Target, a bacterial plasmid stabilization protein: MNRSFRPEPEASVELEHAALWYEHERPGLGAEFLDAIDATLDRIAQWPDAAPRVGGLPSDVPARRAPVSGFPYHIAYLVMPAAIRILAFAHDNREPGYWFSRVKG

Starting nanobody, numbered sequentially along its chain: QVQLVESGGGLVQAGGSLRLSCAASGISISRYVLAWYRQDPGKQRALVARIISKRLAIYDDSVKGRFTISRDNAKNTVHLQMNSLKPEDTAVYYCNAQPLPSTEEYWGQGTQVTVSS

The predicted pose of the binder on its target:
């Protein structure tokens, strides 16, 4: 299935800020983080329904979350007929649901 | 020294395609957010597409579904595939590289794209 990824504007900012933070920790670590993100997106594209559902949303908003291997992040996403919306690149320690308002985009 | 050199512009009929390329030297693009901007006569440069990672890009609404930005870290290049071109896509297109941890920003010289009706 060749669904395109559609990141929400807030998610794009989160991704760039996280990559920046890791690159400051160690040169090259930001690139490693982005590689892990891309690998997770590949798995989402291949098996879009495999990741666990996100609790606390209405039953008609079937968002899912996928862990990012090697980093304390997960990708929150929503599968659409022709696209996969990326709702958040969320650090695992952030308050659950901080991105829920983004589902209205 | 850092250089971004655009190529691939030119004259094309409406409905046609062009592929813009930007070759970088003096930096490794793997550590940069890469973008294409356009400039219309008398206007400021406007974002067309931005690529954050190999899989993730954002696009101006007017080009979604028609343009695709991509990066090749091994060749140190970034591309803009422009399909279904319209006369309103006529502009000078600029490659841009912005490092994540710094205020430094690099621009190419621009490449002209002209779309005839």
């Amino acid at each position: 299935m060749n669904r395109s990824f559609r990141p929400e504007p807030e998610a794009s900012v989160e991704l760039e800020h996280a990559a920046l933070w890791y690159e400051h920790e160690r040169p090259g670590l930001g690139a490693e983080f982005l590689d892990a993100i891309d690998a997770t997106l590949d798995r989402i594209a291949q098996w879009p329904d495999a990741a666990p559902r996100v609790g606390g949303l209405p039953s008609d908003v079937p968002a899912r979350r996928a862990p990012v291997s090697g980093f304390p992040y997960h990708i929150a996403y929503l599968v659409m007929p022709a696209a996969i919306r990326i709702l958040a690149f969320a650090h695992d320690n952030r308050e659950p649901g901080y991105w829920f308002s983004r589902v209205k985009g | 020294q850092v250089q971004l050199v655009e190529s691939g512009g030119g004259l094309v009929q409406a409905g046609g395609s062009l592929r813009l390329s930007c070759a970088a030297s003096g930096i490794s693009i793997s550590r940069y957010v890469l973008a294409w901007y356009r400039q219309d006569p008398g206007k400021q440069r406007a974002l067309v597409a931005r690529i954050i990672s190999k899989r993730l890009a954002i696009y101006d609404d007017s080009v979604k579904g028609r343009f695709t930005i991509s990066r090749d870290n091994a060749k140190n290049t970034v591309h803009l595939q422009m399909n279904s071109l319209k006369p309103e896509d006529t502009a000078v297109y600029y490659c841009n590289a912005q490092p994540l941890p710094s205020t430094e920003e690099y621009w190419g010289q621009g490449t002209q794209v002209t779309v005839s009706s």

All structures and binding outcomes here are computational estimates, and none has been measured.

## Step 1: V33T and I52Y

The binder's V33 (CDR1) grazes target E16, and its I52 (CDR2) rests against target S12, L15 and E16. Should I expect V33T with I52Y to boost binding?

Result: No, expect about the same binding, so the starting design stays. Y52 hydrogen-bonds to E16 but leaves S12, and T33 makes no lasting contact. Binder L56 gains target L15, while binder S53 loses target L34. The gains and losses may cancel.

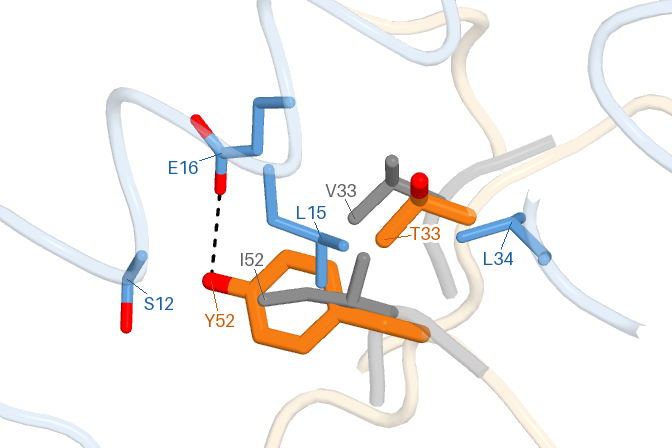
I52Y and V33T near target S12, L15, E16 and L34, with old side chains gray, new ones orange and target residues blue. Here and below, any dashes link polar atoms that lie close in one sampled model; the description keeps to bonds found in a majority of the models.

## Step 2: R50G and P101E

Binder R50 (CDR2) brushes target E16, and P101 (CDR3) lies against target L20. Is R50G with P101E something I'd regret ordering?

Result: Probably; predicted binding gets far worse, and no reliable bound arrangement emerges. Removing a positive charge and adding a negative one may suit this acidic surface poorly, though neither substitution is isolated.

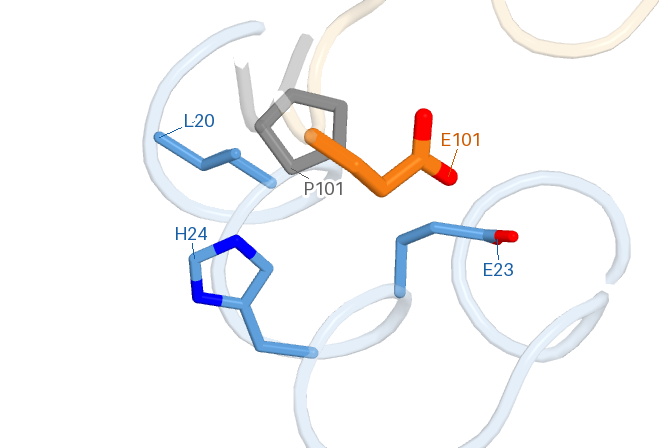
P101E overlaid on the earlier design's pose, near target L20, E23 and H24.

## Step 3: S30G

Binder S30, in CDR1, only skims target A31. Does the S30G variant bind less or more avidly than the best design so far?

Result: About equally avidly in the prediction, and it is not kept. G30 has no consistent contact, and binder S53 slips off target L34. The serine probably contributes little.

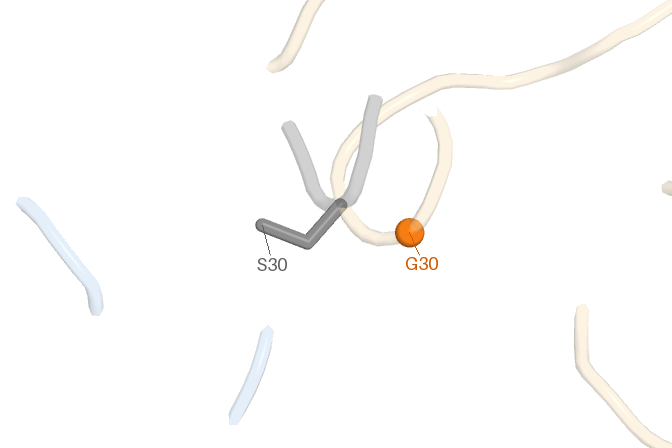
S30G, with no target residue near enough to draw.

## Step 4: S30R and L56I

Binder S30 skims target A31, while L56 (CDR2) sits against target L41 and F89. Does S30R with L56I make a weaker binder?

Result: No, a stronger one is predicted, and it becomes the best design so far. R30 presses on A31 and forms a salt bridge with target D35. I56 adds target P7 and L15 to its nonpolar neighbors. Binder I58 also gains target S12, while binder P101 leaves target L20. Charge pairing, a fuller hydrophobic fit or both could be responsible.

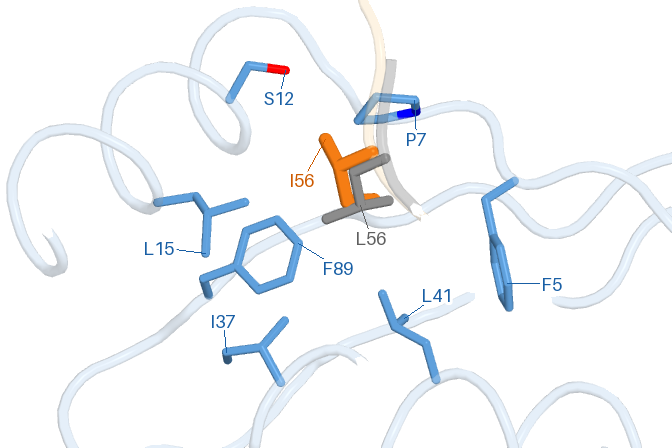
L56I among target residues including P7, L15, L41 and F89.

## Step 5: P101K

Binder P101 now rests against target E23. Does P101K leave binding unchanged?

Result: No, predicted binding goes up, and K101 is carried forward. The lysine also rests against E23, with no salt bridge evident, so the contacts do not explain the gain.

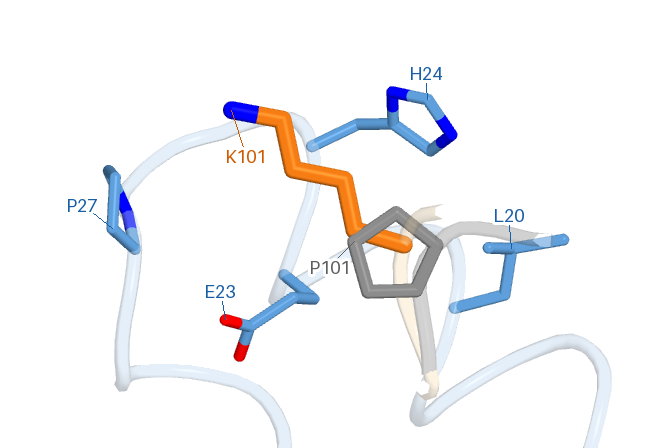
P101K near target L20, E23, H24 and P27.

## Step 6: K101G

Binder K101 leans on target E23. True or false: K101G would boost affinity.

Result: False; predicted affinity stays about level, and K101 remains. G101 only brushes target L20, E23 and H24. Since glycine does about as well as lysine, the earlier gain may owe more to removing a rigid proline than to adding charge.

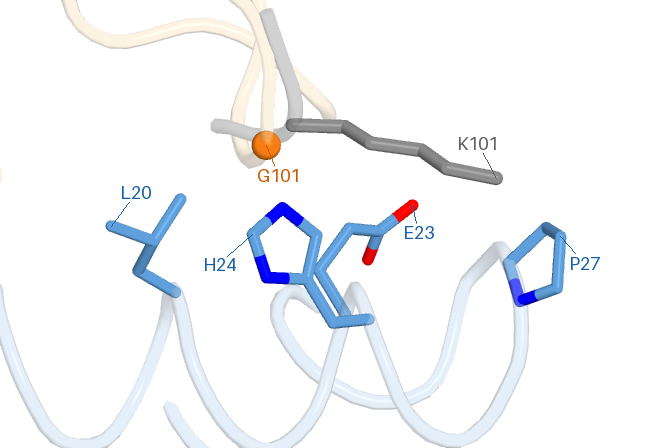
K101G near target L20, E23, H24 and P27.

## Step 7: V33N and R50G

Binder V33 grazes target E16, with which binder R50 now forms a salt bridge. Should I expect V33N with R50G to boost binding?

Result: No, expect a steep decline, with no dependable placement on the target. Glycine cannot make the salt bridge, and R50G is common to this step and step 2. That casts suspicion on it without clearing V33N.

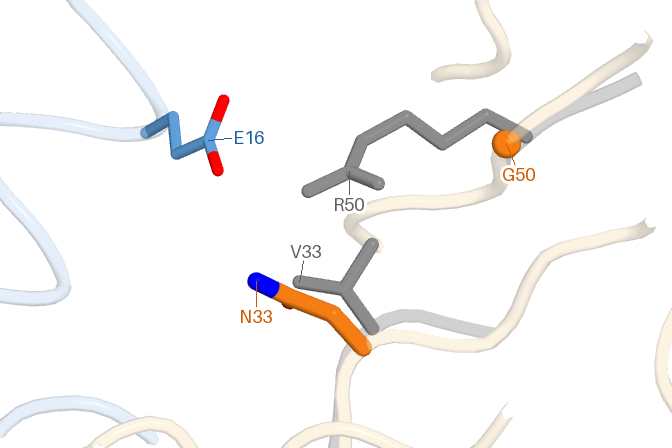
V33N and R50G beside target E16.

## Step 8: S53G and I56P

Binder S53 (CDR2) touches target L34 and hydrogen-bonds to target D38, while I56 nestles among target P7, L15, L41 and F89. Would I regret ordering S53G with I56P?

Result: Probably; predicted binding is far worse, and the complex cannot be modelled with confidence. Glycine lacks serine's hydroxyl, and proline restricts the backbone. Either could upset the loop's fit.

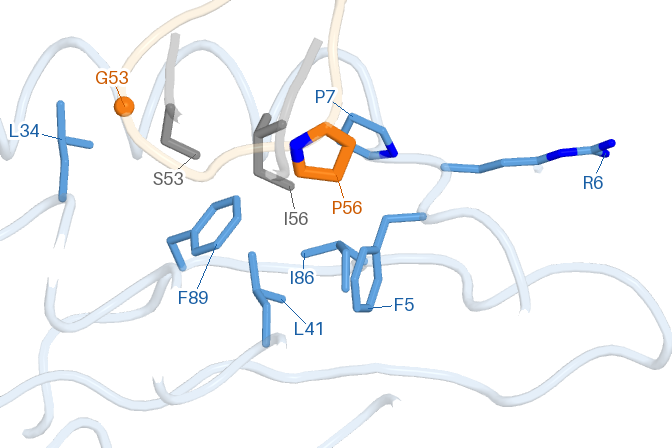
I56P and S53G overlaid on the earlier design's pose, near target residues including P7, L34, L41 and F89.

## Step 9: V33I and K54V

Binder V33 has only a glancing contact with target E16, and K54 (CDR2) makes a backbone hydrogen bond to target D38. Does the variant with V33I and K54V bind less or more avidly than the best design so far?

Result: More avidly, by prediction, and both substitutions are kept. The longer I33 settles against E16, and V54 preserves the bond to D38, which needs no particular side chain. Closer packing at 33 is a plausible cause, but V54 may contribute too.

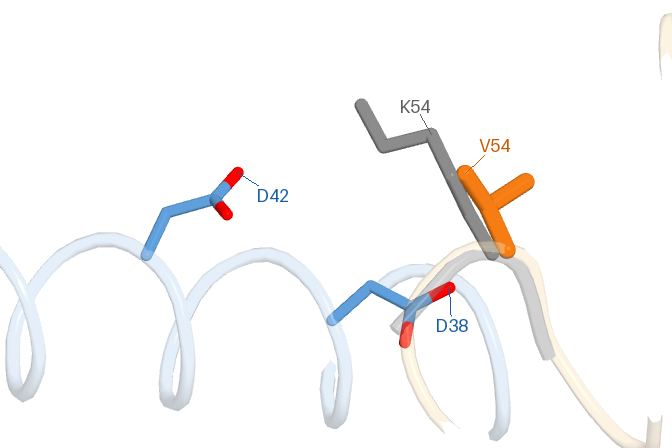
K54V near target D38 and D42.

## Step 10: R31Y and I58V

Binder R31 (CDR1) lightly touches target E23, P27 and G28, and I58 (CDR2) now just grazes target S12. Does R31Y with I58V weaken binding?

Result: No, predicted binding is stronger, making this the best design so far. Y31 lies against target G28 and A31, while V58 still grazes S12. Such small residues leave room for a flat ring, which may explain the gain, although the pair is not separated.

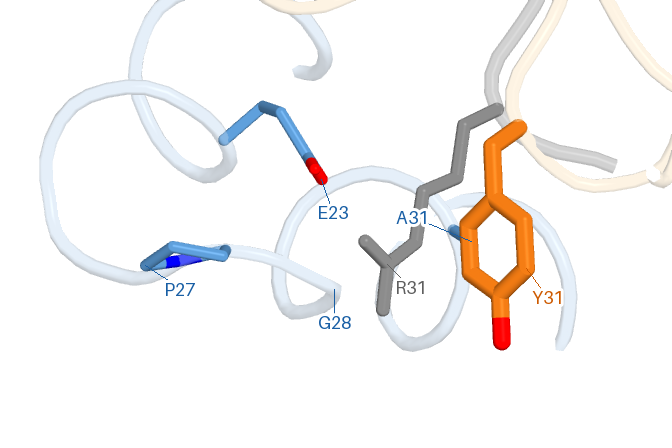
R31Y near target E23, P27, G28 and A31.

## Step 11: Y31F and I56Y

Binder Y31 covers target G28 and A31, and I56 contacts target P7, L15, L41 and F89. Does Y31F with I56Y leave binding unchanged?

Result: Yes, essentially unchanged in the prediction, so neither is adopted. F31 keeps the same contacts, suggesting the hydroxyl is dispensable. Y56 adds target I86 and S12, hydrogen-bonding to the latter's side chain and backbone. Binder V58 gains target P7, and binder R55 trades packing on target F5 for D42. The added contacts bring no evident net benefit.

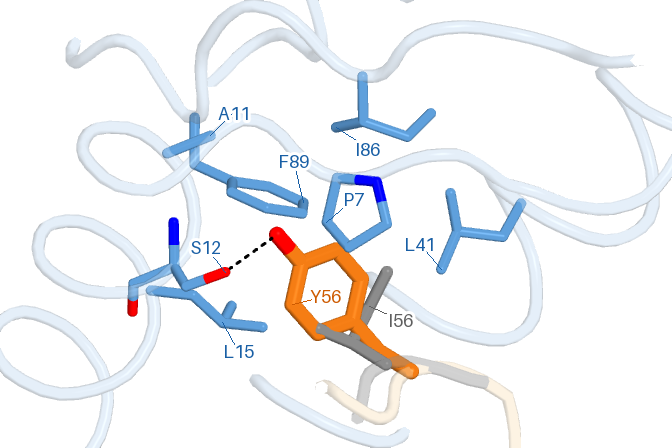
I56Y among target residues including P7, S12, L15, L41, I86 and F89.

## Step 12: L100I

Binder L100, in CDR3, fits against target E23, G30 and L34. True or false: L100I would boost affinity.

Result: False; predicted affinity goes down, and leucine stays. I100 keeps E23 and picks up target A19, but loses G30 and L34. Branching nearer the backbone probably gives it the wrong shape to reach them.

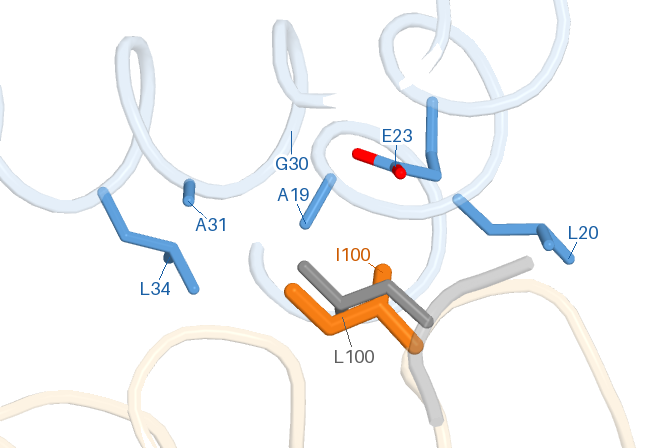
L100I near target residues including A19, E23, G30 and L34.

## Step 13: R50N and I56H

Binder R50 pairs with the charge of target E16, and I56 occupies the patch formed by target P7, L15, L41 and F89. Should I expect R50N with I56H to boost binding?

Result: No, expect a decline. N50 holds no stable contact. H56 hydrogen-bonds to target S12 but gives up L41, and binder R55 loses target F5. The missing salt bridge, a more polar ring in a greasy patch, or both may account for it.

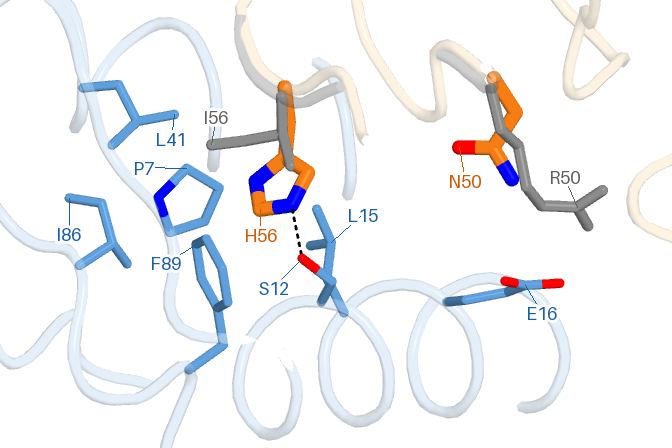
I56H and R50N near target residues including S12, L15, E16, L41 and F89.

## Step 14: S53V

Binder S53 sits against target L34 and hydrogen-bonds to target D38. Is S53V something I'd regret ordering?

Result: Probably; predicted binding gets far worse. V53 touches both residues but cannot make the side-chain hydrogen bond. Binder V54 and R55 also lose their backbone bonds to D38, and binder Y31 leaves target G28. The serine appears to hold a whole network in place.

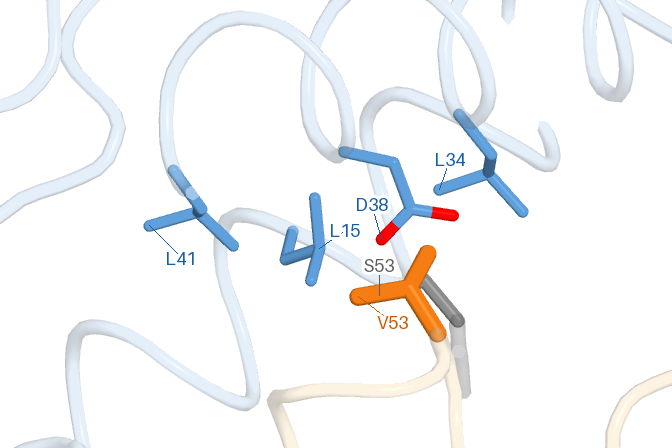
S53V near target L15, L34, D38 and L41.

## Step 15: I33Q

Binder I33 presses against target E16. Does the I33Q variant bind less or more avidly than the best design so far?

Result: Less avidly, according to the prediction. Q33 scarcely reaches E16. Isoleucine's compact, nonpolar shape probably fits this spot better than a flexible amide, even beside a charged residue.

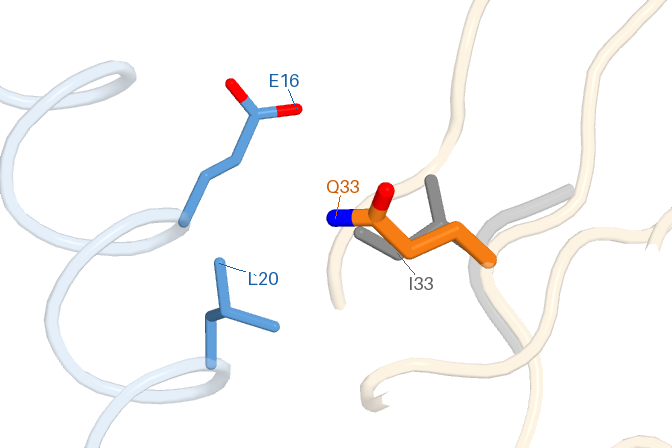
I33Q near target E16 and L20.

## Step 16: S53L

Binder S53 contacts target L34 and offers its hydroxyl to target D38. Does S53L make a weaker binder?

Result: Yes, much weaker in the prediction. L53 reaches target L15, L34 and I37 but has no bond to D38. Binder V54 loses its own bond to D38, and binder R30 and Y31 lose target A31 and G28, respectively. The extra hydrophobic contact seemingly cannot repay the disruption.

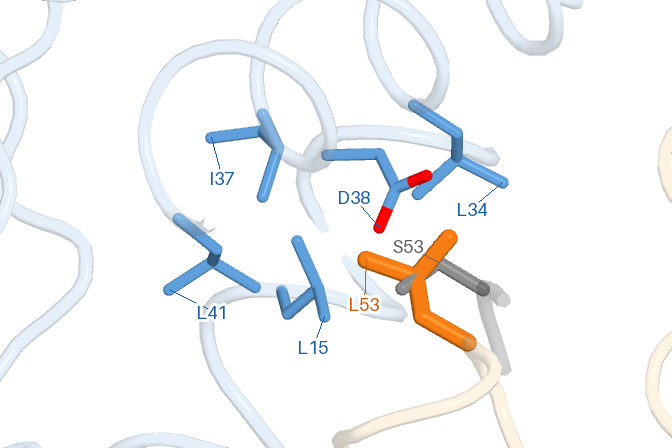
S53L near target L15, L34, I37, D38 and L41.

## Step 17: R55L

Binder R55 (CDR2) lies along target F5, D38 and L41, with a backbone hydrogen bond to D38 and a salt bridge to target D42. Does R55L leave binding unchanged?

Result: Yes, predicted binding is about the same, and R55 stays. L55 keeps everything except the salt bridge, suggesting that packing and the backbone bond matter more here than charge.

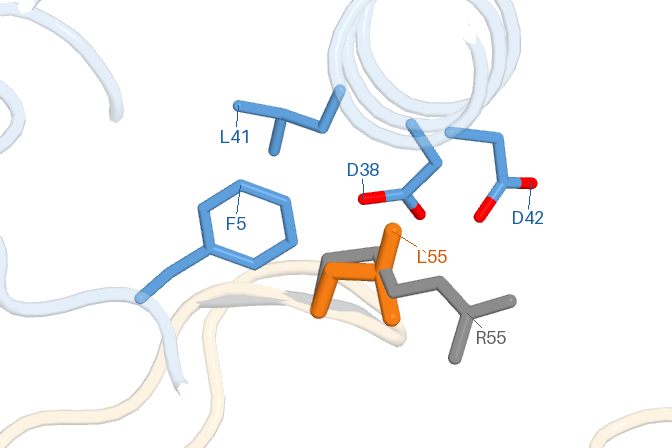
R55L near target F5, D38, L41 and D42.

## Step 18: S53Y and L100G

Binder S53 meets target L34 and bonds to target D38, while L100 contacts target E23, G30 and L34. True or false: S53Y with L100G would boost affinity.

Result: False; predicted affinity falls sharply, and no convincing complex is found. Tyrosine may crowd the serine's site, while glycine removes leucine's packing. Their shares of the loss are unknown.

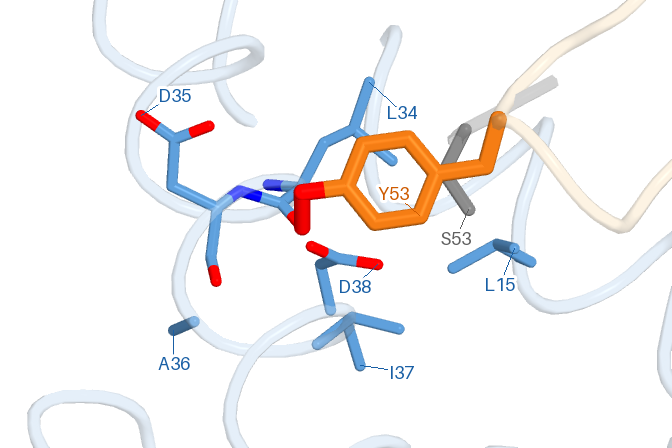
S53Y near target residues including L15, L34, I37 and D38.

## What this target wants

The best design overall comes from step 10 and carries S30R, R31Y, V33I, K54V, L56I, I58V and P101K. It is predicted to bind far better than the start, with a confidently modelled interface.

Its sequence: QVQLVESGGGLVQAGGSLRLSCAASGISIRYYILAWYRQDPGKQRALVARIISVRIAVYDDSVKGRFTISRDNAKNTVHLQMNSLKPEDTAVYYCNAQPLKSTEEYWGQGTQVTVSS

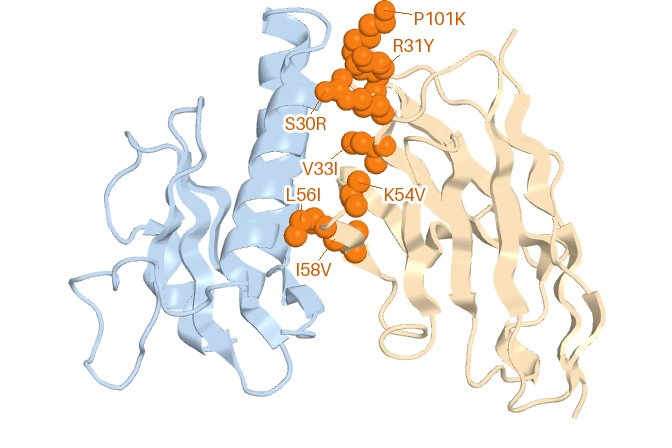
The final complex, with the target pale blue, the binder pale orange and side chains that differ from the start as orange spheres.

The predictions favor a CDR2 anchored on target D38 by a small hydrogen-bonding serine at binder position 53 and by the backbones of 54 and 55. Around it, they favor nonpolar packing: binder I52 against target S12, L15 and E16, I56 against target P7, L15, L41 and F89, I33 against target E16, and L100 against target E23, G30 and L34. An aromatic ring at binder position 31 suits target G28 and A31.

Arginines at binder positions 30 and 50 complement target D35 and E16, though neither is tested apart from other substitutions. Positive charge appears optional at binder positions 55 and 101.

The predictions argue most strongly against replacing binder S53, especially with valine or leucine. They also disfavor glutamine at 33, isoleucine at 100, a return to proline at 101, and every variant tried that lacks R50.